Mutations at the interface of a nanobody designed against ribosomal protein bS20

The target was bS20, a protein of the small ribosomal subunit, from a candidate division Zixibacteria bacterium. The site was a mostly helical surface on which lysines and arginines lay among hydrophobic side chains.

Target sequence: MPQHKSAIKRMKTSRLARQRNKRVKTSIRSALKTFNSEKNPENLKTVAKVLDKAALKNVIHKNKAARLKSRLAKTVASQTK

Starting nanobody (VHH, 122 residues): QVQLQESGGGLVQAGGSLRLSCAASGTDYFILGSGWYRQAPGKEREFVATIDLAGRTKYADSVKGRFTISRDNAKNTVYLQMNSLKPEDTAVYYCAVEALVFDDEISLRTYWGQGTQVTVSS

In silico complex, binder last:
């Protein structure tokens, strides 16, 4: 089995993983930016979904995602009555 | 990455005022909260004030009513207005920022400035 083909496959797989992670990061940035401009339950739900997806893809550790969601939820709770 | 730069420290007479600034720079971060801490010679670093994402503030009892934390989100800068200064307020003041950082992995990190000296003479 040619080593050249195996090396090409590994390079392509690594590139696809980096592209996927970049898209996940972009989704998080966008959701956080929107949440920061208007801190409401709808925008919280969007950020939470994106963070959960990122944790499933190992872009952020699940414990860090959970801690971040909790902090964002406290922010929303303090703005509602 | 986040770099923090404090400014506004100096020598002031008791009863005077100073305003500290902490400017955050860098790229690919989201600030979750900011704060000020201080350390006098021979003592442990102590909490002074924080401001969270919602704009809620907390203060140490020793500075409550005299110090005010605020921020300018457009400039990524947090301020500490210090009024009615006492010799006991003499310390190195440190800015701290907790941020979500978009590195190779996404992480929550606390960044510290290098500190600015505040000296209050009687």
């Amino acid at each position: 089995m040619p080593q050249h083909k195996s090396a090409i496959k590994r390079m392509k797989t690594s590139r696809l993983a980096r592209q996927r992670n970049k898209r996940v990061k972009t989704s998080i940035r966008s959701a956080l930016k929107t949440f920061n401009s208007e801190k409401n339950p709808e925008n919280l739900k969007t950020v939470a979904k994106v963070l959960d997806k990122a944790a499933l893809k190992n872009v952020i550790h699940k414990n860090k995602a959970a801690r971040l969601k909790s902090r964002l939820a406290k922010t929303v709770a303090s703005q509602t009555k | 990455q986040v770099q923090l730069q404090e400014s506004g420290g100096g020598l002031v007479q008791a009863g005077g005022s100073l305003r500290l600034s902490c400017a955050a720079s860098g790229t690919d971060y989201f600030i979750l909260g900011s704060g000020w801490y201080r350390q006098a010679p021979g003592k442990e670093r102590e909490f002074v004030a924080t401001i969270d994402l919602a704009g809620r503030t907390k203060y140490a009892d020793s500075v409550k009513g005299r110090f005010t934390i605020s921020r300018d989100n457009a400039k990524n800068t947090v301020y500490l207005q210090m009024n009615s200064l006492k010799p006991e307020d003499t310390a190195v003041y440190y800015c701290a920022v907790e941020a979500l950082v978009f590195d190779d992995e996404i992480s929550l990190r606390t960044y510290w400035g290098q500190g600015t000296q505040v000296t209050v003479s009687s």

Residues are numbered sequentially along each chain, not by an antibody scheme. All structures and outcomes here were predicted by a structural model and remain unverified by experiment.

In the starting design, CDR1 lay against target Arg29, Leu32, Asn36 and Leu68, and CDR2 against target Thr75 and Ser78. CDR3 reached target Lys25, Ile28, Arg29, Val59, Ile60, Leu68 and Arg71. Each variant added one mutation to the best design so far.

Predicted binding to the target under A54G, in CDR2, was improved. Binder Ala54 had rested against target Thr75, whereas the glycine made a backbone hydrogen bond to target Gln79. Nearby, binder Leu53 gained contact with target Phe35, and binder Arg56 left target Ser78. Removing the methyl group may have let the loop settle more comfortably against the helices. A54G was carried forward.

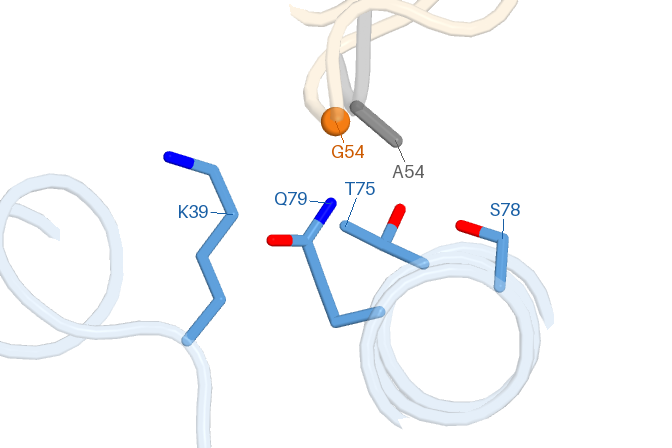
A54G is shown near target Lys39, Thr75, Ser78 and Gln79, with the old side chain in gray, the new residue in orange and the target's residues in blue. Throughout, dashed lines are the polar contacts of just the one model drawn; a bond that most other predictions lack is treated as absent in the text.

E98W, in CDR3, yielded a binder expected to grip the target less firmly than the best design so far. Binder Glu98 had formed a salt bridge with target Arg71, and the tryptophan found no lasting partner. An aromatic ring can stack against arginine, but here the charge pair was apparently given up for nothing in return. Glu98 was kept.

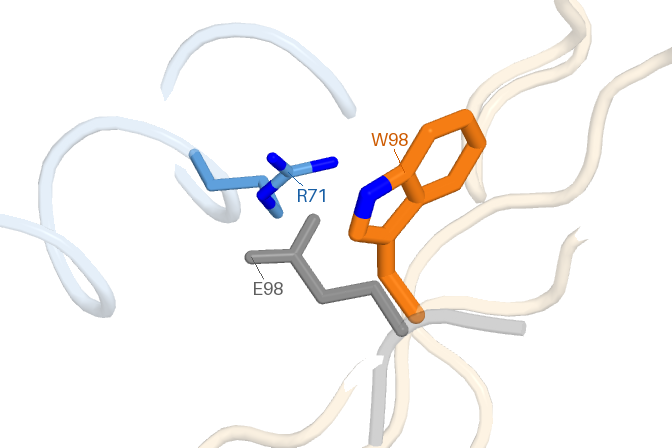
E98W is shown beside target Arg71.

Judged against the best design so far, the F102W variant's modelled hold on the target was looser. Phe102, in the binder's CDR3, had lain against target Ile28 and Arg29. With tryptophan there, the binder could not be placed reliably, so no new contacts could be read. The larger ring may have been a poor fit for that surface, and the phenylalanine stayed.

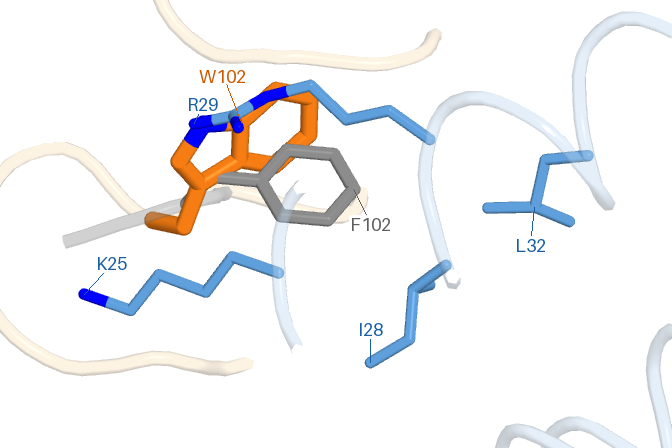
The F102W variant is laid onto the earlier design's pose, with target Lys25, Ile28, Arg29 and Leu32.

With G54L, predicted binding went down sharply. Binder Gly54 had hydrogen-bonded through its backbone to target Gln79, while the leucine variant had no dependable bound arrangement. Glycine had now fared better than both alanine and leucine, which suggested that this part of CDR2 had little room for a side chain or needed glycine's backbone freedom. Gly54 remained.

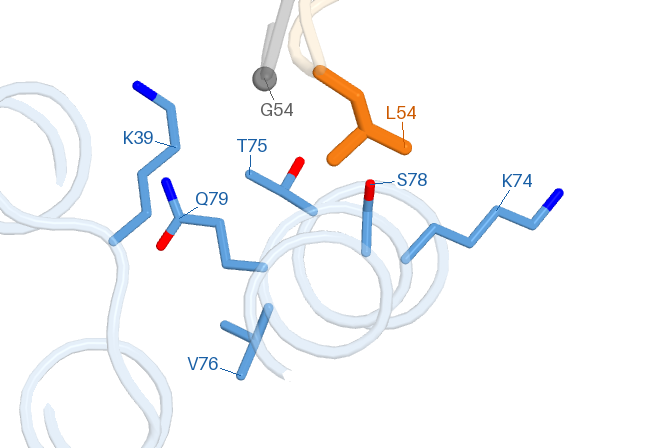
G54L is shown among target Lys39, Thr75, Ser78 and Gln79.

For S107D, in CDR3, the computed consequence was a large improvement in binding. Binder Ser107 had only grazed target Lys64. The aspartate sat against that lysine and formed a salt bridge with it, so the gain probably came from turning a marginal contact into a pair of opposite charges. The best design so far now carried A54G/S107D.

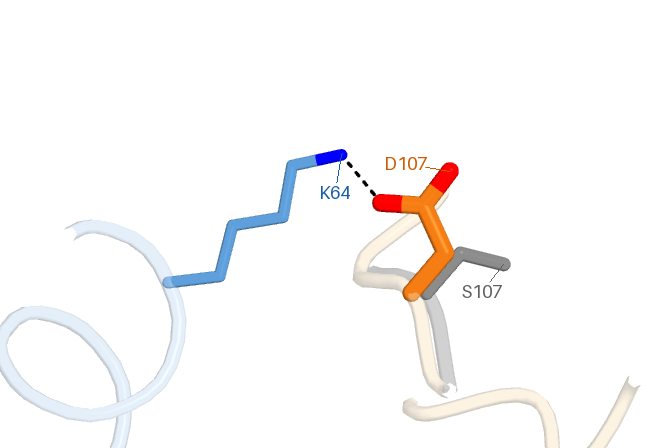
S107D is shown beside target Lys64.

L100F, also in CDR3, was predicted to weaken binding. Binder Leu100 had touched target Leu68, and the phenylalanine reached target Leu32 and Ile60 as well. Binder Leu53 also gained contact with target Thr75, and binder Glu105 paired with target Lys64. Against this, binder Phe102 left target Arg29, and the backbone hydrogen bonds from binder Asp104 to target Lys25 and from binder Ile106 to target Val59 were lost. The ring seemed to win extra packing at the cost of unseating the rest of the loop. Leu100 was kept.

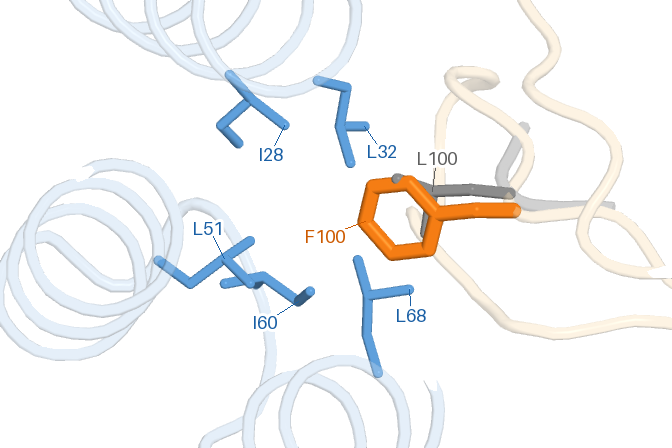
L100F is shown among target Ile28, Leu32, Leu51, Ile60 and Leu68.

Modelled binding under F102E was severely impaired. In the best design so far, binder Phe102 lay across target Lys25, Ile28 and Arg29, but the glutamate variant gave no trustworthy pose. An acid might look suited to a spot between a lysine and an arginine. Those residues also have long nonpolar stems, however, and together with Ile28 they probably offered a surface better suited to a ring. The mutation was dropped.

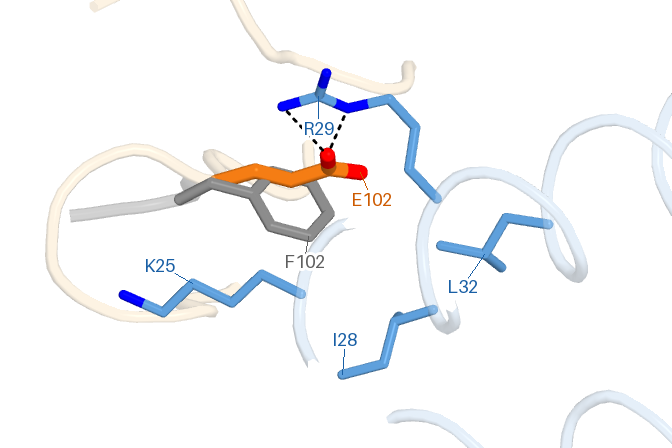
F102E is shown with target Lys25, Ile28, Arg29 and Leu32.

D28W, in CDR1, yielded a binder predicted to grip far less firmly than the best design so far. Binder Asp28 had formed a salt bridge with target Arg29, whereas the tryptophan merely leaned on that arginine. Binder Leu53 gained contact with target Thr75, without making up the difference. As at binder position 98, bulk appeared to be a poor substitute for a complementary charge, and Asp28 stayed.

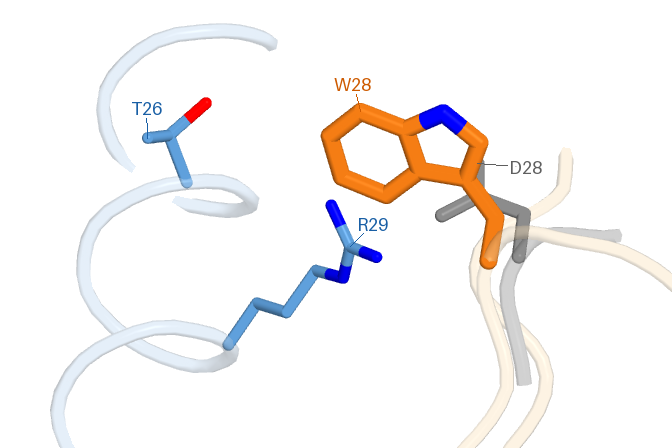
D28W is shown near target Thr26 and Arg29.

Compared with the best design so far, the F30L variant's computed hold was much looser. Phe30, in the binder's CDR1, had rested on target Leu32 and Asn36. The leucine met target Phe35 and Asn36 instead, and the binder shifted on the target. The binder's own Leu32 moved from target Leu68 to Arg71, its Gly54 lost the bond to target Gln79, and its Phe102 left target Lys25. New contacts made by binder Leu53 and Leu100 did not compensate. The ring may have helped fix the binder's overall position, and Phe30 was retained.

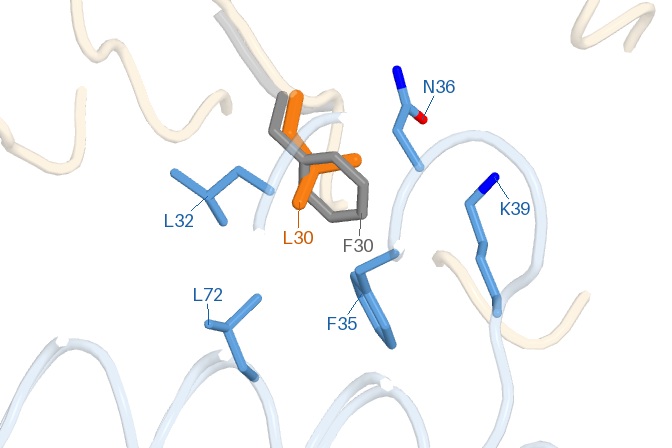
F30L is shown with the old binder laid onto the new pose, near target Leu32, Phe35, Asn36, Lys39 and Leu72.

With D107T, expected binding fell steeply. The salt bridge from binder Asp107 to target Lys64 disappeared, and the threonine scarcely reached the lysine, much like the original serine. Binder Leu32 picked up a contact with target Arg71, but the result supported the view that a small hydroxyl side chain could not do the carboxylate's job. Asp107 was kept.

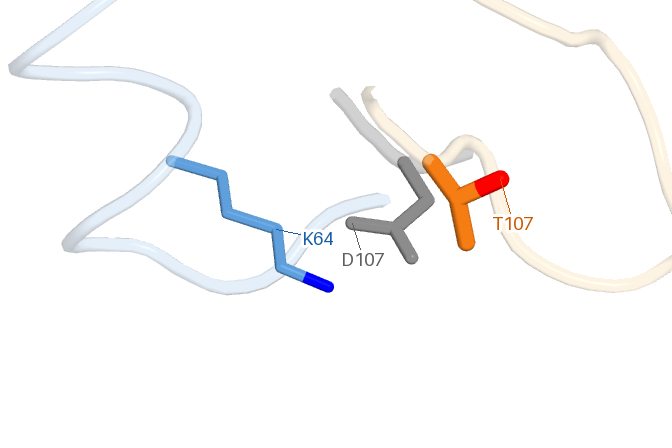
D107T is shown beside target Lys64.

For F30M, the modelled consequence was much worse binding. The methionine touched target Leu32 and Asn36, just as binder Phe30 had, and the only contact lost was the hydrogen bond from binder Gly54 to target Gln79. That hardly explained so large a drop. Taken with F30L, it suggested that a flat, rigid ring mattered here beyond simple hydrophobicity. Phe30 stayed.

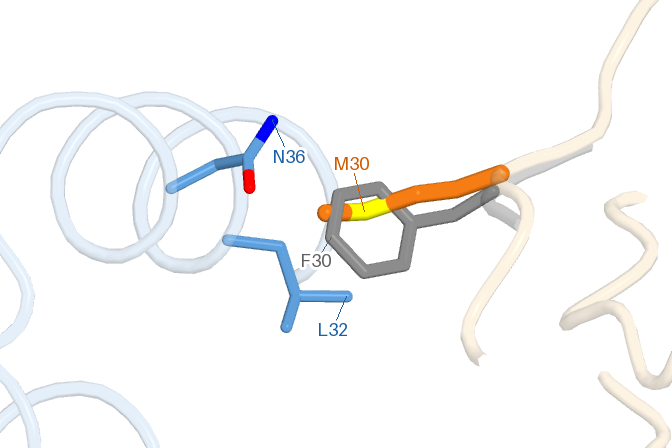
F30M is shown with target Leu32 and Asn36.

F102L was predicted to weaken binding greatly. The leucine kept the phenylalanine's partners, target Lys25, Ile28 and Arg29, but contacts changed elsewhere. Binder Asp104 and Gly54 lost their backbone hydrogen bonds to target Lys25 and Gln79, respectively. Binder Leu53 traded target Phe35 for Thr75, and binder Ile106 gained target Val24. The smaller, branched side chain probably covered the same surface less well and altered how the loops sat. It was not adopted.

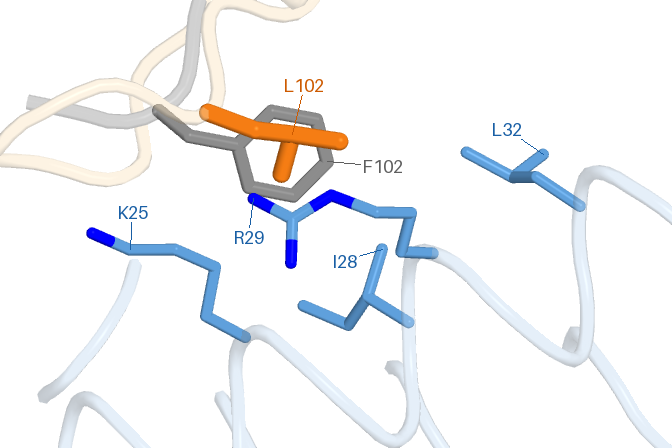
F102L is shown against target Lys25, Ile28, Arg29 and Leu32.

Computed binding under L100W was strongly impaired. The tryptophan added target Lys64 to the leucine's contact with target Leu68, and binder Leu53, Arg56 and Phe102 found new contacts too. However, binder Phe102 left target Lys25, and the backbone hydrogen bonds from binder Asp104 to target Lys25 and from binder Ile106 to target Val59 broke, as they had with L100F. Both aromatic replacements thus appeared to wedge CDR3 out of place, and Leu100 remained.

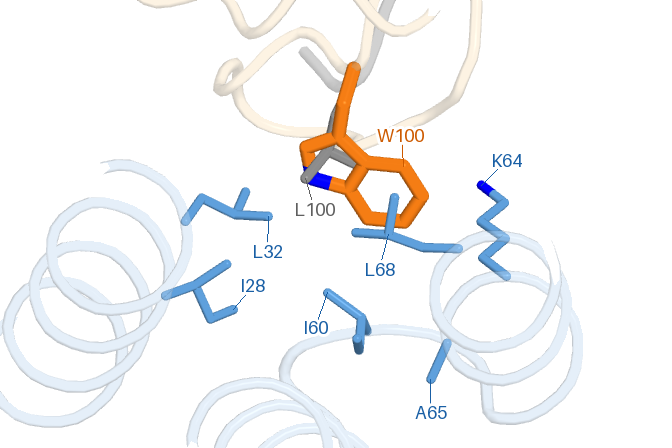
L100W is shown among target Ile28, Leu32, Ile60, Lys64, Ala65 and Leu68.

D107N yielded a binder expected to grip less firmly than the best design so far. The asparagine made a hydrogen bond to target Lys64 in place of the salt bridge, and binder Leu108 lost its contact with target Arg67. Asparagine has nearly the shape of aspartate without the charge, so this pointed to the charge itself as useful. The hydrogen bond may explain why the loss was milder than with threonine. Asp107 was retained.

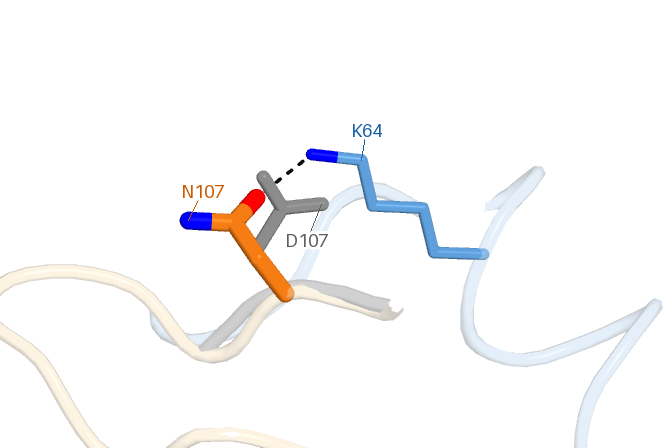
D107N is shown beside target Lys64.

Set against the best design so far, the F102D variant's predicted hold was far looser. Where binder Phe102 had covered target Lys25, Ile28 and Arg29, aspartate left the model unable to settle on a bound position. This echoed the glutamate result and suggested that nearby positive charges could not repay the loss of the ring's packing. The mutation was discarded.

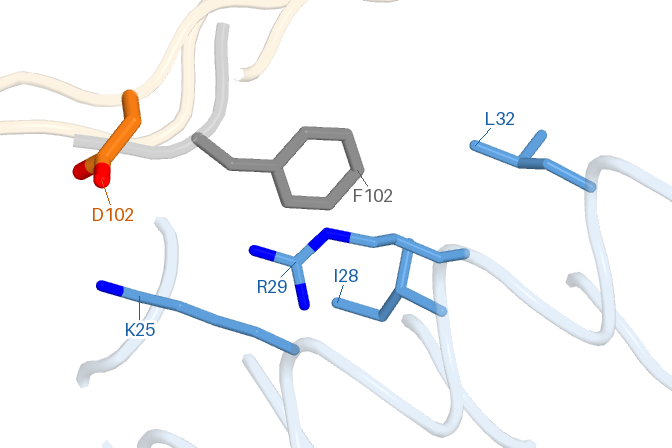
The F102D variant is laid onto the earlier design's pose, with target Lys25, Ile28, Arg29 and Leu32.

With I106V, in CDR3, predicted binding went up. Like the isoleucine, the valine nestled against target Lys25, Val59 and Ile60 and made a backbone-to-backbone hydrogen bond with Val59. Binder Leu53 gained contact with target Thr75, but that had also happened in several poorer variants, so the contacts did not explain the gain. A side chain shorter by one carbon may simply have fitted more easily. The best design so far became A54G/I106V/S107D.

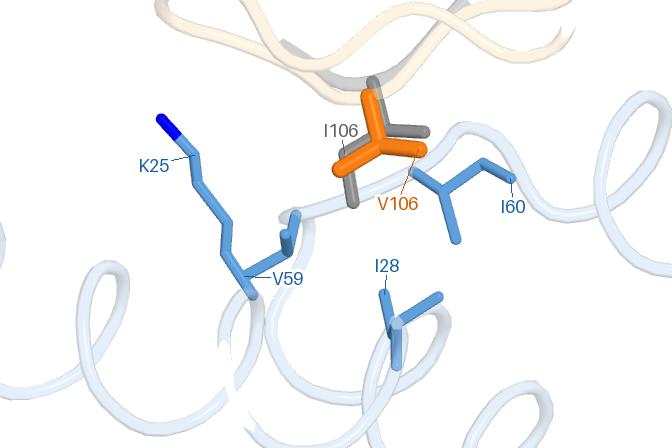
I106V is shown among target Lys25, Ile28, Val59 and Ile60.

For Y29F, in CDR1, computed binding held at about the same level. Neither the tyrosine nor the phenylalanine made a persistent contact with the target, which probably explained why the hydroxyl was dispensable. Binder Leu53 lost its contacts with target Lys39 and Thr75 at no evident cost. The mutation was not carried forward.

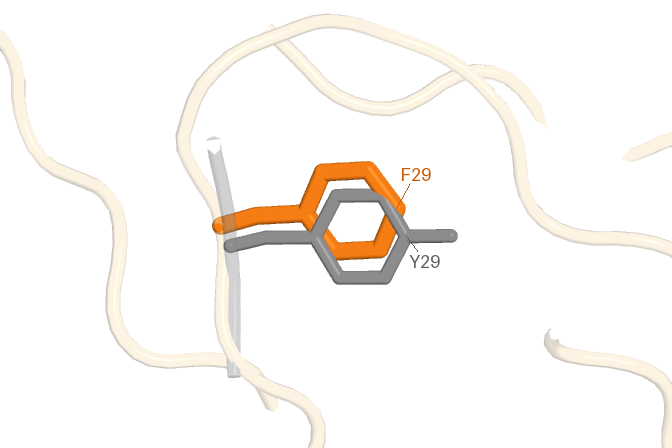
Y29F is shown with no target residue close enough to be drawn.

L108K, in CDR3, was predicted to weaken binding. Binder Leu108 had lain against target Arg67, whereas the lysine put a positive charge near target Arg71. The binder's own Arg71, in the framework, also came close to target Lys39. Binder Leu53 lost contact with that lysine, and binder Leu32 moved from target Leu68 to target Arg71. Repulsion between like charges, along with the lost packing, was the likely cause. Leu108 was kept.

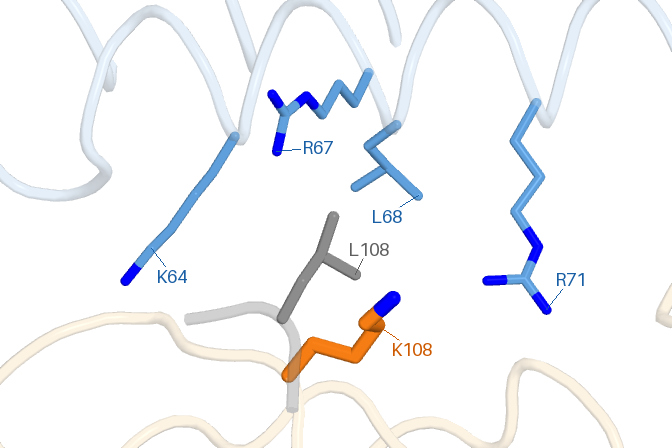
L108K is shown near target Lys64, Arg67, Leu68 and Arg71.

The best design overall was A54G/I106V/S107D. It was predicted to bind far better than the starting nanobody, and its interface was modelled with confidence.

Final sequence: QVQLQESGGGLVQAGGSLRLSCAASGTDYFILGSGWYRQAPGKEREFVATIDLGGRTKYADSVKGRFTISRDNAKNTVYLQMNSLKPEDTAVYYCAVEALVFDDEVDLRTYWGQGTQVTVSS

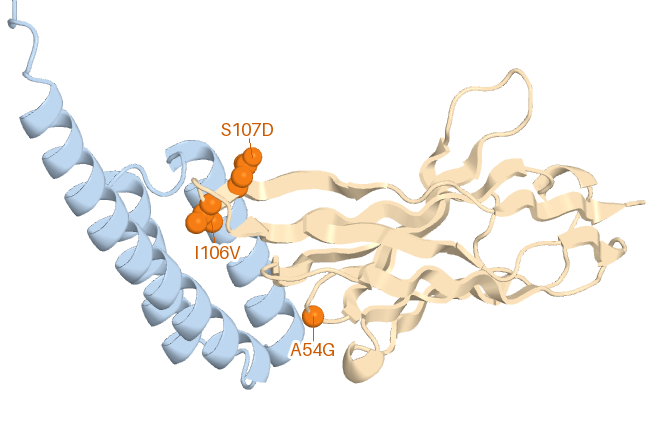
The whole final complex is shown with the target in pale blue, the binder in pale orange and the side chains that differ from the start as orange spheres.

The predictions favored a binder that met this target's basic residues with well-placed acids: Asp28 against target Arg29, Glu98 against target Arg67 and Arg71, and Asp107 against target Lys64. They also favored phenylalanine at binder position 30, over target Leu32 and Asn36, and at position 102, over target Lys25, Ile28 and Arg29. Modest aliphatic side chains suited the other CDR3 packing positions, with Leu100 on target Leu68, Val106 on target Val59 and Ile60, and Leu108 on target Arg67. In CDR2, glycine did best at position 54, although its bond to target Gln79 was not among the final contacts, so its small size or flexibility may have mattered more.

On the same predictions, the changes to avoid in the binder were neutralizing those acids, replacing either phenylalanine, adding bulk at position 54 or 100, and placing a positive charge at 108. Acids were no substitute for the ring at 102, despite its basic neighbors. Extra contacts did not pay when they came at the expense of the backbone hydrogen bonds between CDR3 and target Lys25 and Val59.